# Redesigning a nanobody against a histidine-containing phosphotransfer protein

Target, a eukaryotic histidine-containing phosphotransfer protein: MPAQYSDARSEEGSTGMPEFGDSIDLATFEQILEMDDDEDEREFSKSIVYDFFSQAETTFEKMDSNLESKDLDQLSALGHFLKGSSATLGLTKLKDSCEKIQHYGAHKDETGANVISDDNVCLKACGKLIKQAKEEFREAEKALRKFYHDE

Starting nanobody, numbered sequentially along its chain: QVQLVESGGGLVQAGGSLRLSCAVSGRAARFANTGWFRQAPGKEREFVAGIELFDGTTYVADSAKGRFTISRDNAKNSVYLQMDSLKPEDTALYYCAANFLHTEYGINNPGGYDYWGQGTQVTVSS

In silico complex, binder last:
Amino acid sequence: MPAQYSDARSEEGSTGMPEFGDSIDLATFEQILEMDDDEDEREFSKSIVYDFFSQAETTFEKMDSNLESKDLDQLSALGHFLKGSSATLGLTKLKDSCEKIQHYGAHKDETGANVISDDNVCLKACGKLIKQAKEEFREAEKALRKFYHDE
Amino acid sequence: QVQLVESGGGLVQAGGSLRLSCAVSGRAARFANTGWFRQAPGKEREFVAGIELFDGTTYVADSAKGRFTISRDNAKNSVYLQMDSLKPEDTALYYCAANFLHTEYGINNPGGYDYWGQGTQVTVSS
Repeated sequence: MPAQYSDARSEEGSTGMPEFGDSIDLATFEQILEMDDDEDEREFSKSIVYDFFSQAETTFEKMDSNLESKDLDQLSALGHFLKGSSATLGLTKLKDSCEKIQHYGAHKDETGANVISDDNVCLKACGKLIKQAKEEFREAEKALRKFYHDE
Repeated sequence: QVQLVESGGGLVQAGGSLRLSCAVSGRAARFANTGWFRQAPGKEREFVAGIELFDGTTYVADSAKGRFTISRDNAKNSVYLQMDSLKPEDTALYYCAANFLHTEYGINNPGGYDYWGQGTQVTVSS
């Protein structure tokens, strides 16, 4: 047995693999990267990721509008929608925040297990989570743009 | 160039089985939604089955209910259409359709899919 494990810390970031921290699950995102024909161009994965940026921006605009109009049902639907795309790309923090938005929009607590009947409590929680989700999105977007060399 | 490729089609006798698979140019792919559609000669394309991959929810058209099963293998990121108890009426060109992001359209709506395969022929003889 080697004296200290052969490589306790990843060298993948220094060898060209991304260092996404905890904002993006690398194991999940690598599955998208495996669909690229050319690792130097990565045209397919880049197009999916940049389509996601556009989808997320539009969804956040709709969330802001529905928060202002106090439409919890639409907030729940938008949370569910963005959660699905975030999960596909491995954006775990964004996915989790969108799931909580989905739950509060459906008059549930963040776990989905308990009813919250007070609309104002649910709306306040959604507002906080939308701000958090936007920050998590920008963090992931910055990392992904750096990976594709567009920063 | 991304291209969906169906496989598993062929000629089979009535009562037989086939399993179709959907991949990106011979490799498994992580789709958000996958749908199977079919088109018989002189007929319109119709929904057969679909799966939402994040939560595993499946949908099967009435014409195929009880005979066809859509499934996924998470380890291989592959989607399959198992077709059992095949009938001559199932003869058609079968298309895989997918998108890699979640969509606003229903899973049975062809407008909700960004990528389509060229189709695989299924022919059921009596």

All structures and binding outcomes here were predicted by computation, and none was measured.

## Trial 1

The binder received alanine in place of His102, a CDR3 residue that lay against target Phe81 and Gly84 and hydrogen-bonded through its backbone to target Gln55 and Ser85. Predicted binding improved, and this became the working design.

Alanine kept all these contacts, suggesting that a small residue suited the site. Elsewhere, binder Arg30 gained contact with target Gln31, while binder Gln1 and Tyr115 left target Asp37 and Phe44, respectively.

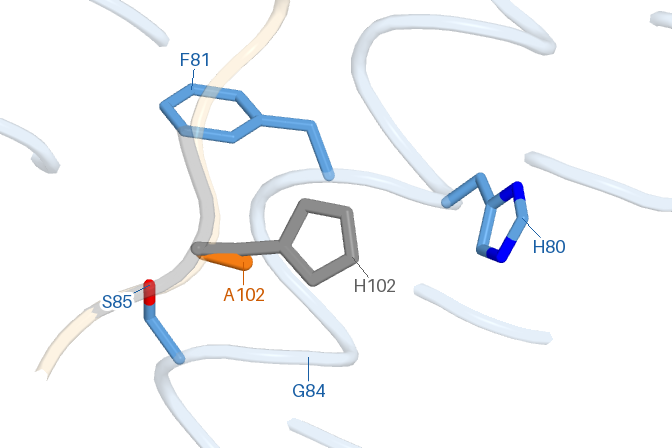
Alanine (orange) in place of His102 (gray), with target His80, Phe81, Gly84 and Ser85 in blue. Throughout, dashed lines are the polar contacts of just the one model drawn; the text goes by what most predictions agree on, which may be fewer bonds.

## Trial 2

The changes were leucine in place of Ala29, serine in place of Glu52 and isoleucine in place of Phe54. In CDR1, Ala29 had grazed target Met35. In CDR2, Glu52 had hydrogen-bonded to target His80, and Phe54 had covered target Lys83, Gly84 and Ala87.

For this combination, predicted binding was much lower. No reliable complex emerged, leaving the responsible change unidentified.

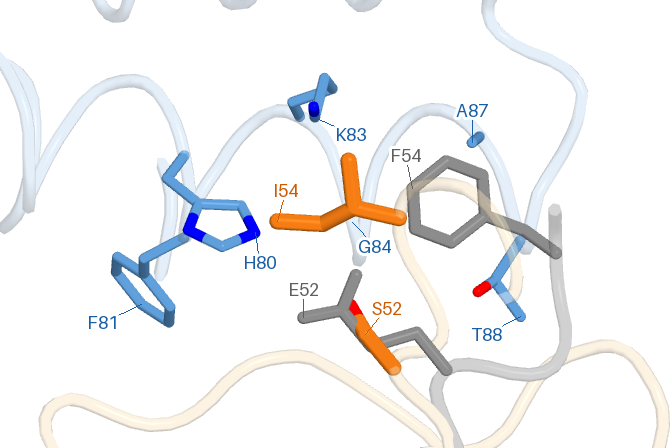
Isoleucine in place of Phe54 and serine in place of Glu52, overlaid on the earlier pose near target His80, Lys83 and Ala87.

## Trial 3

This trial put methionine in place of Arg27, tryptophan in place of Phe100 and tyrosine in place of Leu101. On the target, Arg27 had formed a salt bridge with Asp37, hydrogen-bonded to the Met35 backbone and touched Phe44. Phe100 had met target Met35 and Ile48, and Leu101 target Ile48, Asp51, Phe52 and Ser85.

Predicted affinity was greatly reduced, and the binder's placement became uncertain. The larger rings may have crowded this mostly hydrophobic patch, although losing arginine could also have mattered.

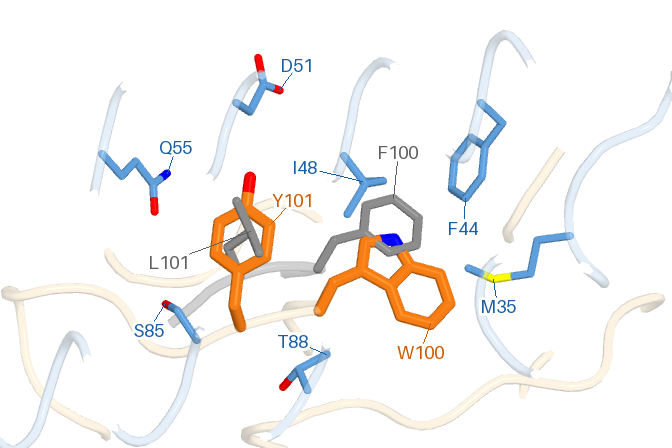
Tyrosine in place of Leu101 and tryptophan in place of Phe100, with target Met35, Phe44 and Ile48.

## Trial 4

The binder took phenylalanine in place of Ala29, alanine in place of Arg30 and tryptophan in place of Thr103. Arg30 had rested against target Gln31 and Ile32, while Ala29 and Thr103 had brushed target Met35 and Phe81, respectively. These changes sharply weakened predicted affinity.

Positions 29 and 30 made no lasting contact, tryptophan merely brushed Phe81, and binder Arg27 lost both polar links. The CDR1 loop had probably been disturbed.

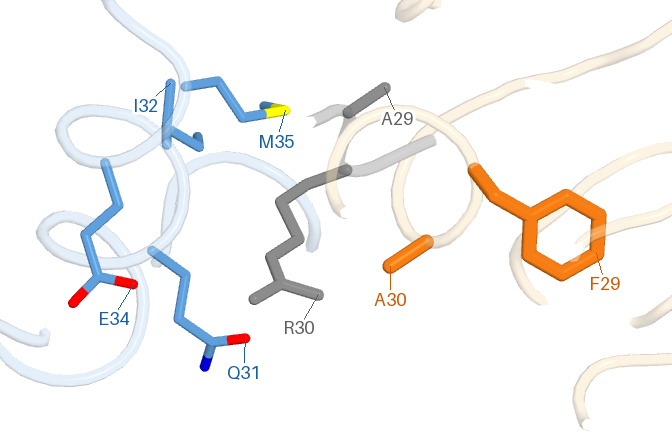
Alanine in place of Arg30 and phenylalanine in place of Ala29, with target Gln31, Ile32 and Met35.

## Trial 5

Next came leucine in place of Arg27, serine in place of Thr103 and proline in place of Glu104. Arg27 and Glu104 had formed salt bridges with target Asp37 and Lys62, respectively, and positions 103 and 104 had bordered target Phe81. The computed effect was unfavorable for binding.

Both bridges disappeared and the binder shifted, with leucine against target Gln31 and Met35. A new bridge from binder Asp55 to target Lys83 apparently did not compensate.

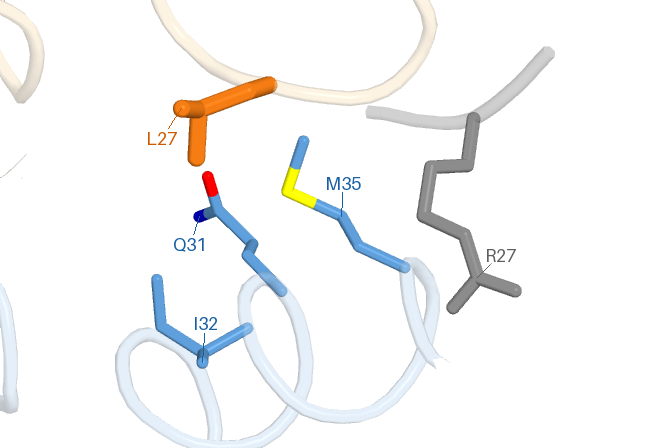
Leucine in place of Arg27 near target Gln31 and Met35, with the old binder overlaid on the new pose.

## Trial 6

The same positions received proline in place of Arg27, glycine in place of Thr103 and arginine in place of Glu104, again replacing the partners of target Asp37, Phe81 and Lys62. Predicted binding deteriorated greatly.

No dependable pose was found. Proline and glycine may have altered the loops, and the new arginine may have repelled Lys62.

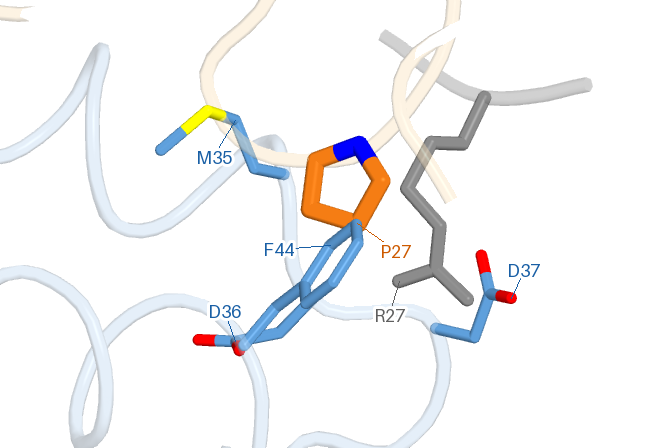
Proline in place of Arg27, overlaid on the earlier pose near target Met35, Asp37 and Phe44.

## Trial 7

The changes were phenylalanine in place of Ala32 and valine in place of both Leu101 and Thr103. Ala32 had touched target Thr88, Leu101 the target patch around Ile48 and Phe52, and Thr103, lightly, target Phe81.

For this variant, expected binding was much lower, and the complex could not be modelled reliably. Phenylalanine may have been too bulky at 32, or valine too short at 101.

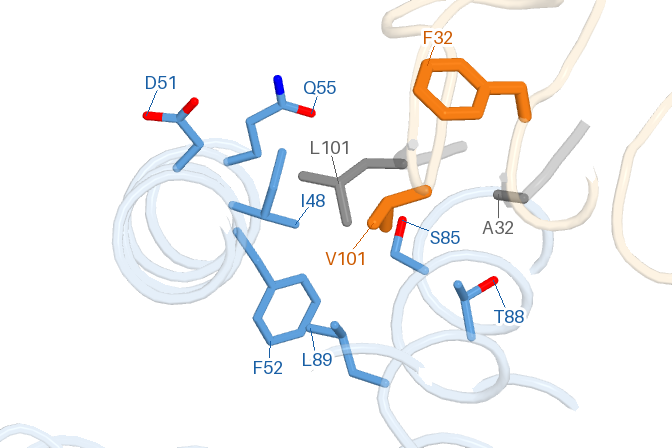
Valine in place of Leu101 and phenylalanine in place of Ala32, with target Ile48, Phe52 and Thr88.

## Trial 8

The sole change was lysine in place of Arg30, which had contacted target Gln31 and Ile32. Predicted affinity was reduced.

Lysine retained only Gln31. Positive charge alone thus seemed insufficient, and arginine's longer reach and flat tip may have helped it pack.

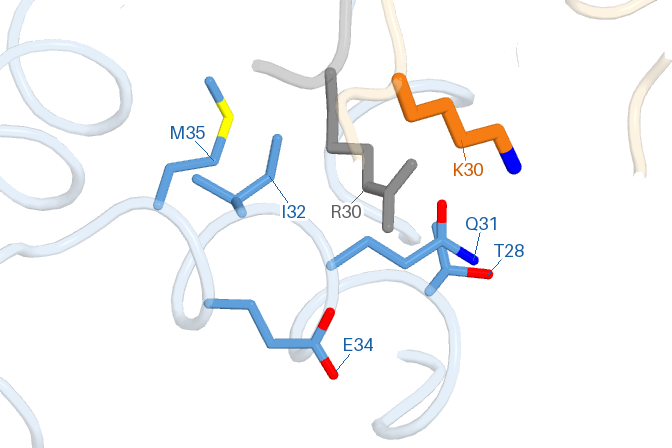
Lysine in place of Arg30, with target Gln31 and Ile32.

## Trial 9

Leucine in place of Ala29, which had grazed target Met35, was tested alone. It severely weakened predicted affinity and left no trustworthy pose.

The position probably lacked room for a large side chain. This change could have sufficed for the loss in trial 2, and the result agreed with phenylalanine's in trial 4.

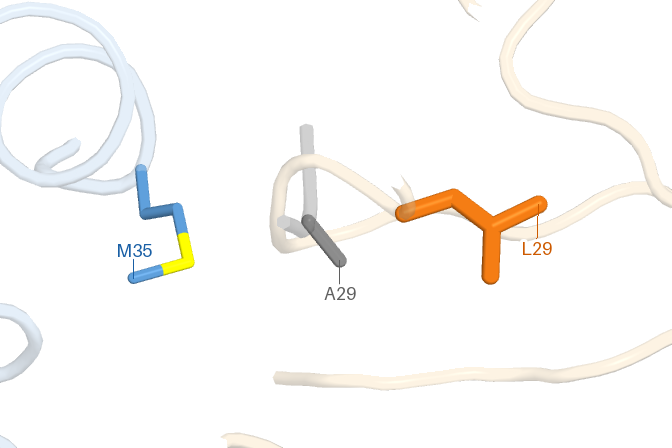
Leucine in place of Ala29, overlaid on the earlier pose beside target Met35.

## Trial 10

This trial combined lysine in place of Arg27, arginine in place of Glu52 and serine in place of Glu104, replacing polar partners of target Asp37, His80 and Lys62, respectively. The modelled effect was strongly unfavorable for binding.

Lysine preserved the Asp37 salt bridge, but arginine only skimmed the His80 region and serine made no stable contact. Losing the glutamates near target histidine and lysine was a plausible cause.

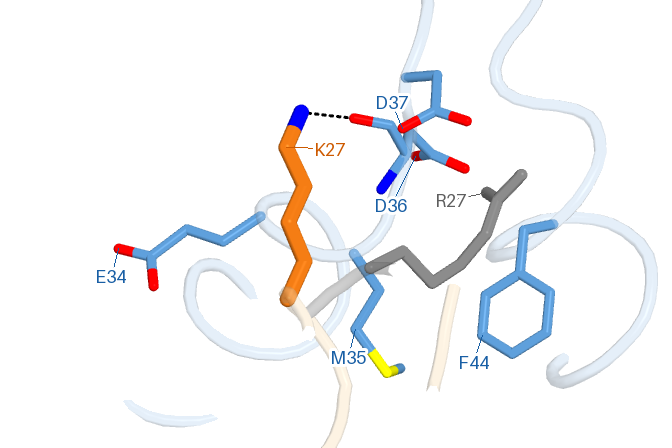
Lysine in place of Arg27, with target Met35, Asp36 and Asp37.

## Trial 11

Glutamine in place of Arg30 put a neutral amide where arginine had met target Gln31 and Ile32. Predicted binding deteriorated.

Glutamine only grazed target Thr28, Gln31 and Thr88. New links from binder Asp55 to target Lys83 and from the binder's Phe100 backbone to target Thr88 apparently did not offset the lost packing.

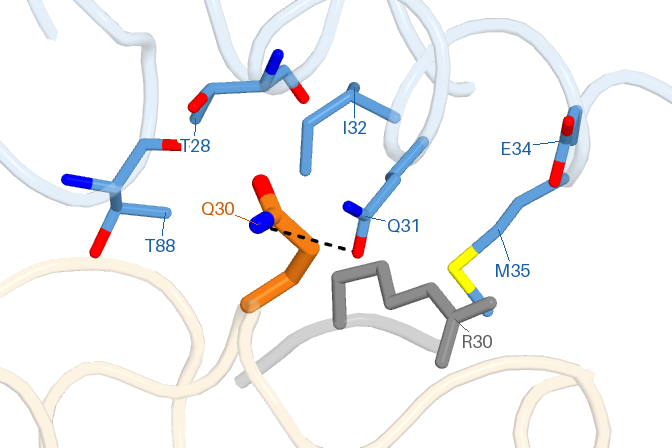
Glutamine in place of Arg30, with target Thr28, Gln31 and Thr88.

## Trial 12

Alanine in place of Arg30 removed most of the side chain lying along target Gln31 and Ile32. For this change, predicted binding was lower.

Alanine scarcely reached either residue, and binder Arg27 lost its hydrogen bond to target Met35. Arg30 may therefore also have steadied its loop.

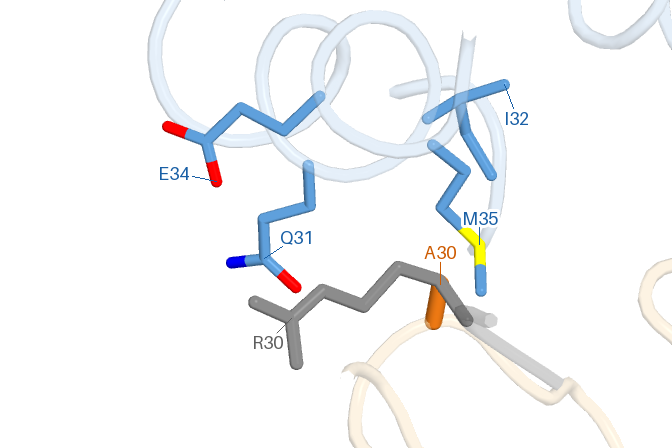
Alanine in place of Arg30, with target Gln31, Ile32 and Met35.

## Trial 13

The binder received lysine in place of Arg27, phenylalanine in place of Tyr59 and serine in place of Thr103. Arg27 had engaged target Met35, Asp37 and Phe44, while the others had brushed target His80 and Phe81, respectively. Predicted affinity was reduced.

Lysine hydrogen-bonded to the target's Glu34 backbone instead, and position 59 lost contact. The missing Asp37 bridge may have contributed, but its effect was not isolated.

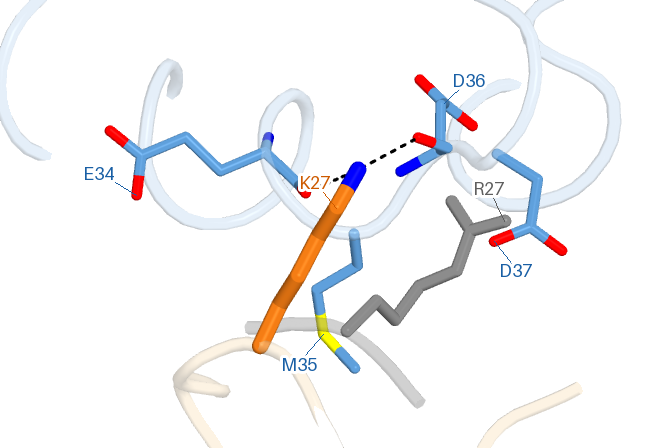
Lysine in place of Arg27 near target Glu34 and Asp37, with the old binder overlaid on the new pose.

## Trial 14

The working design, still altered only at 102, received threonine in place of Ala28, glutamine in place of Asn33 and valine in place of Thr103. Ala28 and Thr103 had grazed target Met35 and Phe81, respectively, while Asn33 had no consistent partner. Together the changes improved predicted affinity, and all three were carried forward.

The contacts remained essentially the same and did not explain the gain.

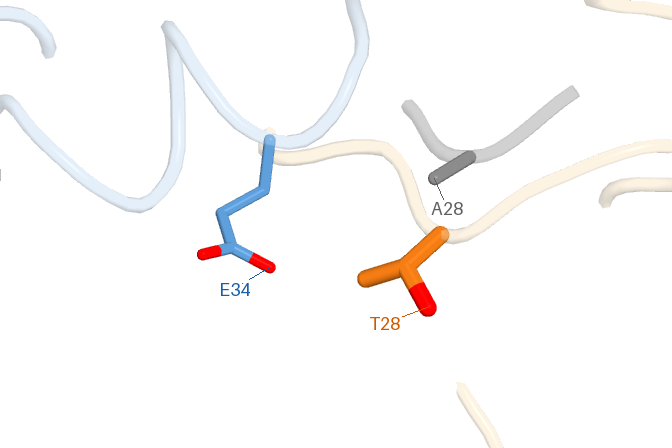
Threonine in place of Ala28, with target Glu34.

## Trial 15

Next came asparagine in place of Arg30, glycine in place of Phe100 and tryptophan in place of Tyr105. In the working design, Arg30 and Tyr105 had hydrogen-bonded to target Gln31 and Lys62, respectively, and Phe100 had nestled against target Met35, Phe44 and Ile48. The predicted effect was strongly unfavorable for binding.

Asparagine still touched Gln31, but glycine hardly reached Ile48 and tryptophan lost Lys62. Removing the phenyl ring from its hydrophobic patch probably contributed.

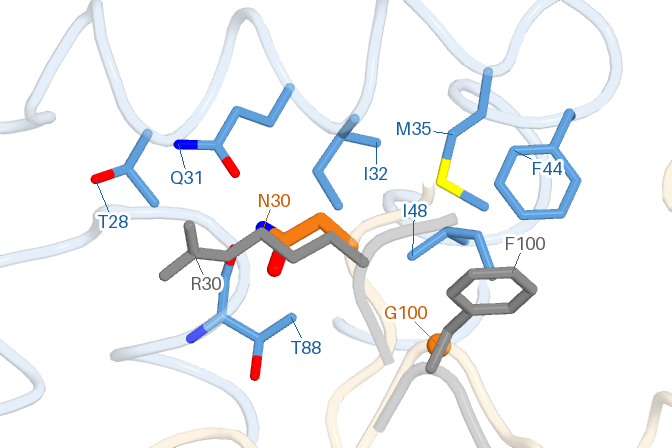
Asparagine in place of Arg30 and glycine in place of Phe100, with target Gln31, Met35, Phe44 and Ile48.

## Trial 16

The changes were threonine in place of Tyr59, leucine in place of Phe100 and asparagine in place of Tyr105. On the target, these residues had grazed His80, covered the hydrophobic patch and hydrogen-bonded to Lys62, respectively. Predicted binding deteriorated.

Leucine kept target Met35, Phe44 and Ile48, while the other two positions lost contact. Either those losses or leucine's smaller surface could have been responsible.

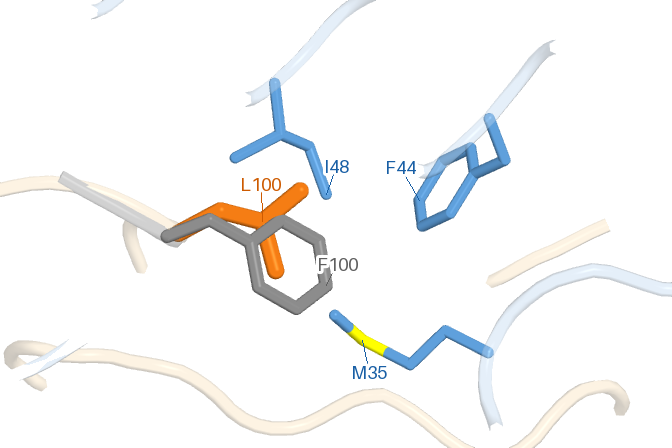
Leucine in place of Phe100, with target Met35, Phe44 and Ile48.

## Trial 17

This trial put glycine in place of Leu53, serine in place of Ala102 and alanine in place of Asp114. Only Ala102 had made steady contacts, with target Gln55, Phe81, Gly84 and Ser85. For these changes, predicted binding was higher, and all three were kept.

Serine preserved the backbone hydrogen bonds and added bonds to target Ser85 and the backbones of Phe81 and Ser85. Its small hydroxyl plausibly suited this helix, although it was not tested alone. Binder Thr28 settled against target Met35, and binder Ala29 against target Gln31 and Ile32, while binder Arg27 and Arg30 lost their polar links.

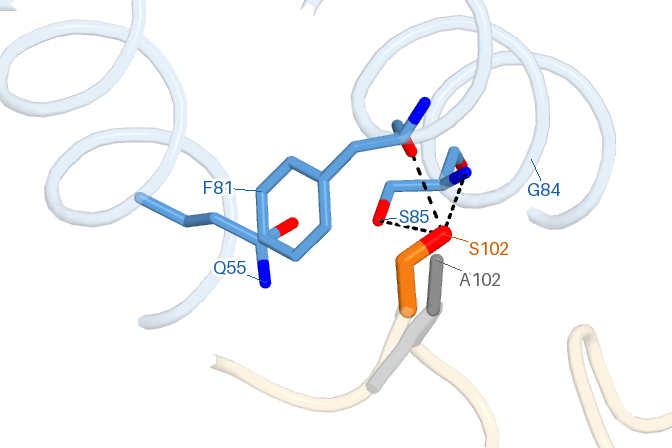
Serine in place of Ala102, with target Gln55, Phe81, Gly84 and Ser85.

## The resulting design

Trial 17 gave the best design, predicted to bind far better than the starting nanobody. It differed from the start by Thr28, Gln33, Gly53, Ser102, Val103 and Ala114.

Final sequence: QVQLVESGGGLVQAGGSLRLSCAVSGRTARFAQTGWFRQAPGKEREFVAGIEGFDGTTYVADSAKGRFTISRDNAKNSVYLQMDSLKPEDTALYYCAANFLSVEYGINNPGGYAYWGQGTQVTVSS

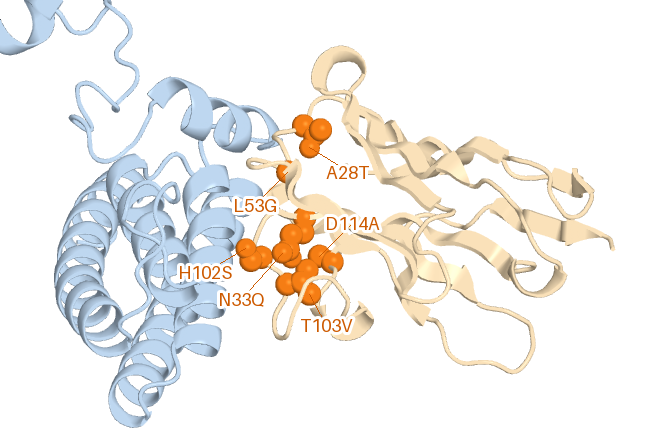
The final complex, with the target pale blue, the binder pale orange and side chains differing from the start as orange spheres.

## What this target wants from a binder

The predictions favored a CDR3 core with phenylalanine at 100 and leucine at 101, covering target Met35, Phe44, Ile48 and Phe52. Beside it they favored a small residue at 102, serine in the best design, hydrogen-bonded to target Gln55 and Ser85. In CDR2, polar Glu52, Asp55 and Thr57 met target His80, Asp55 paired with target Lys83, and aromatic Phe54 covered target Ala87 and Thr88.

In CDR1, binder Thr28 and Ala29 lay against the target helix bearing Gln31 and Met35, and the predictions favored keeping position 29 small. Arginine at 30 outperformed every single replacement, although neither it nor Arg27 was a principal contact in the final model.

The predictions disfavored bulk at 29 most clearly. They also disfavored resizing 100 or 101 and replacing binder Arg27, Glu52, Glu104 or Tyr105, though that evidence came only from combined changes.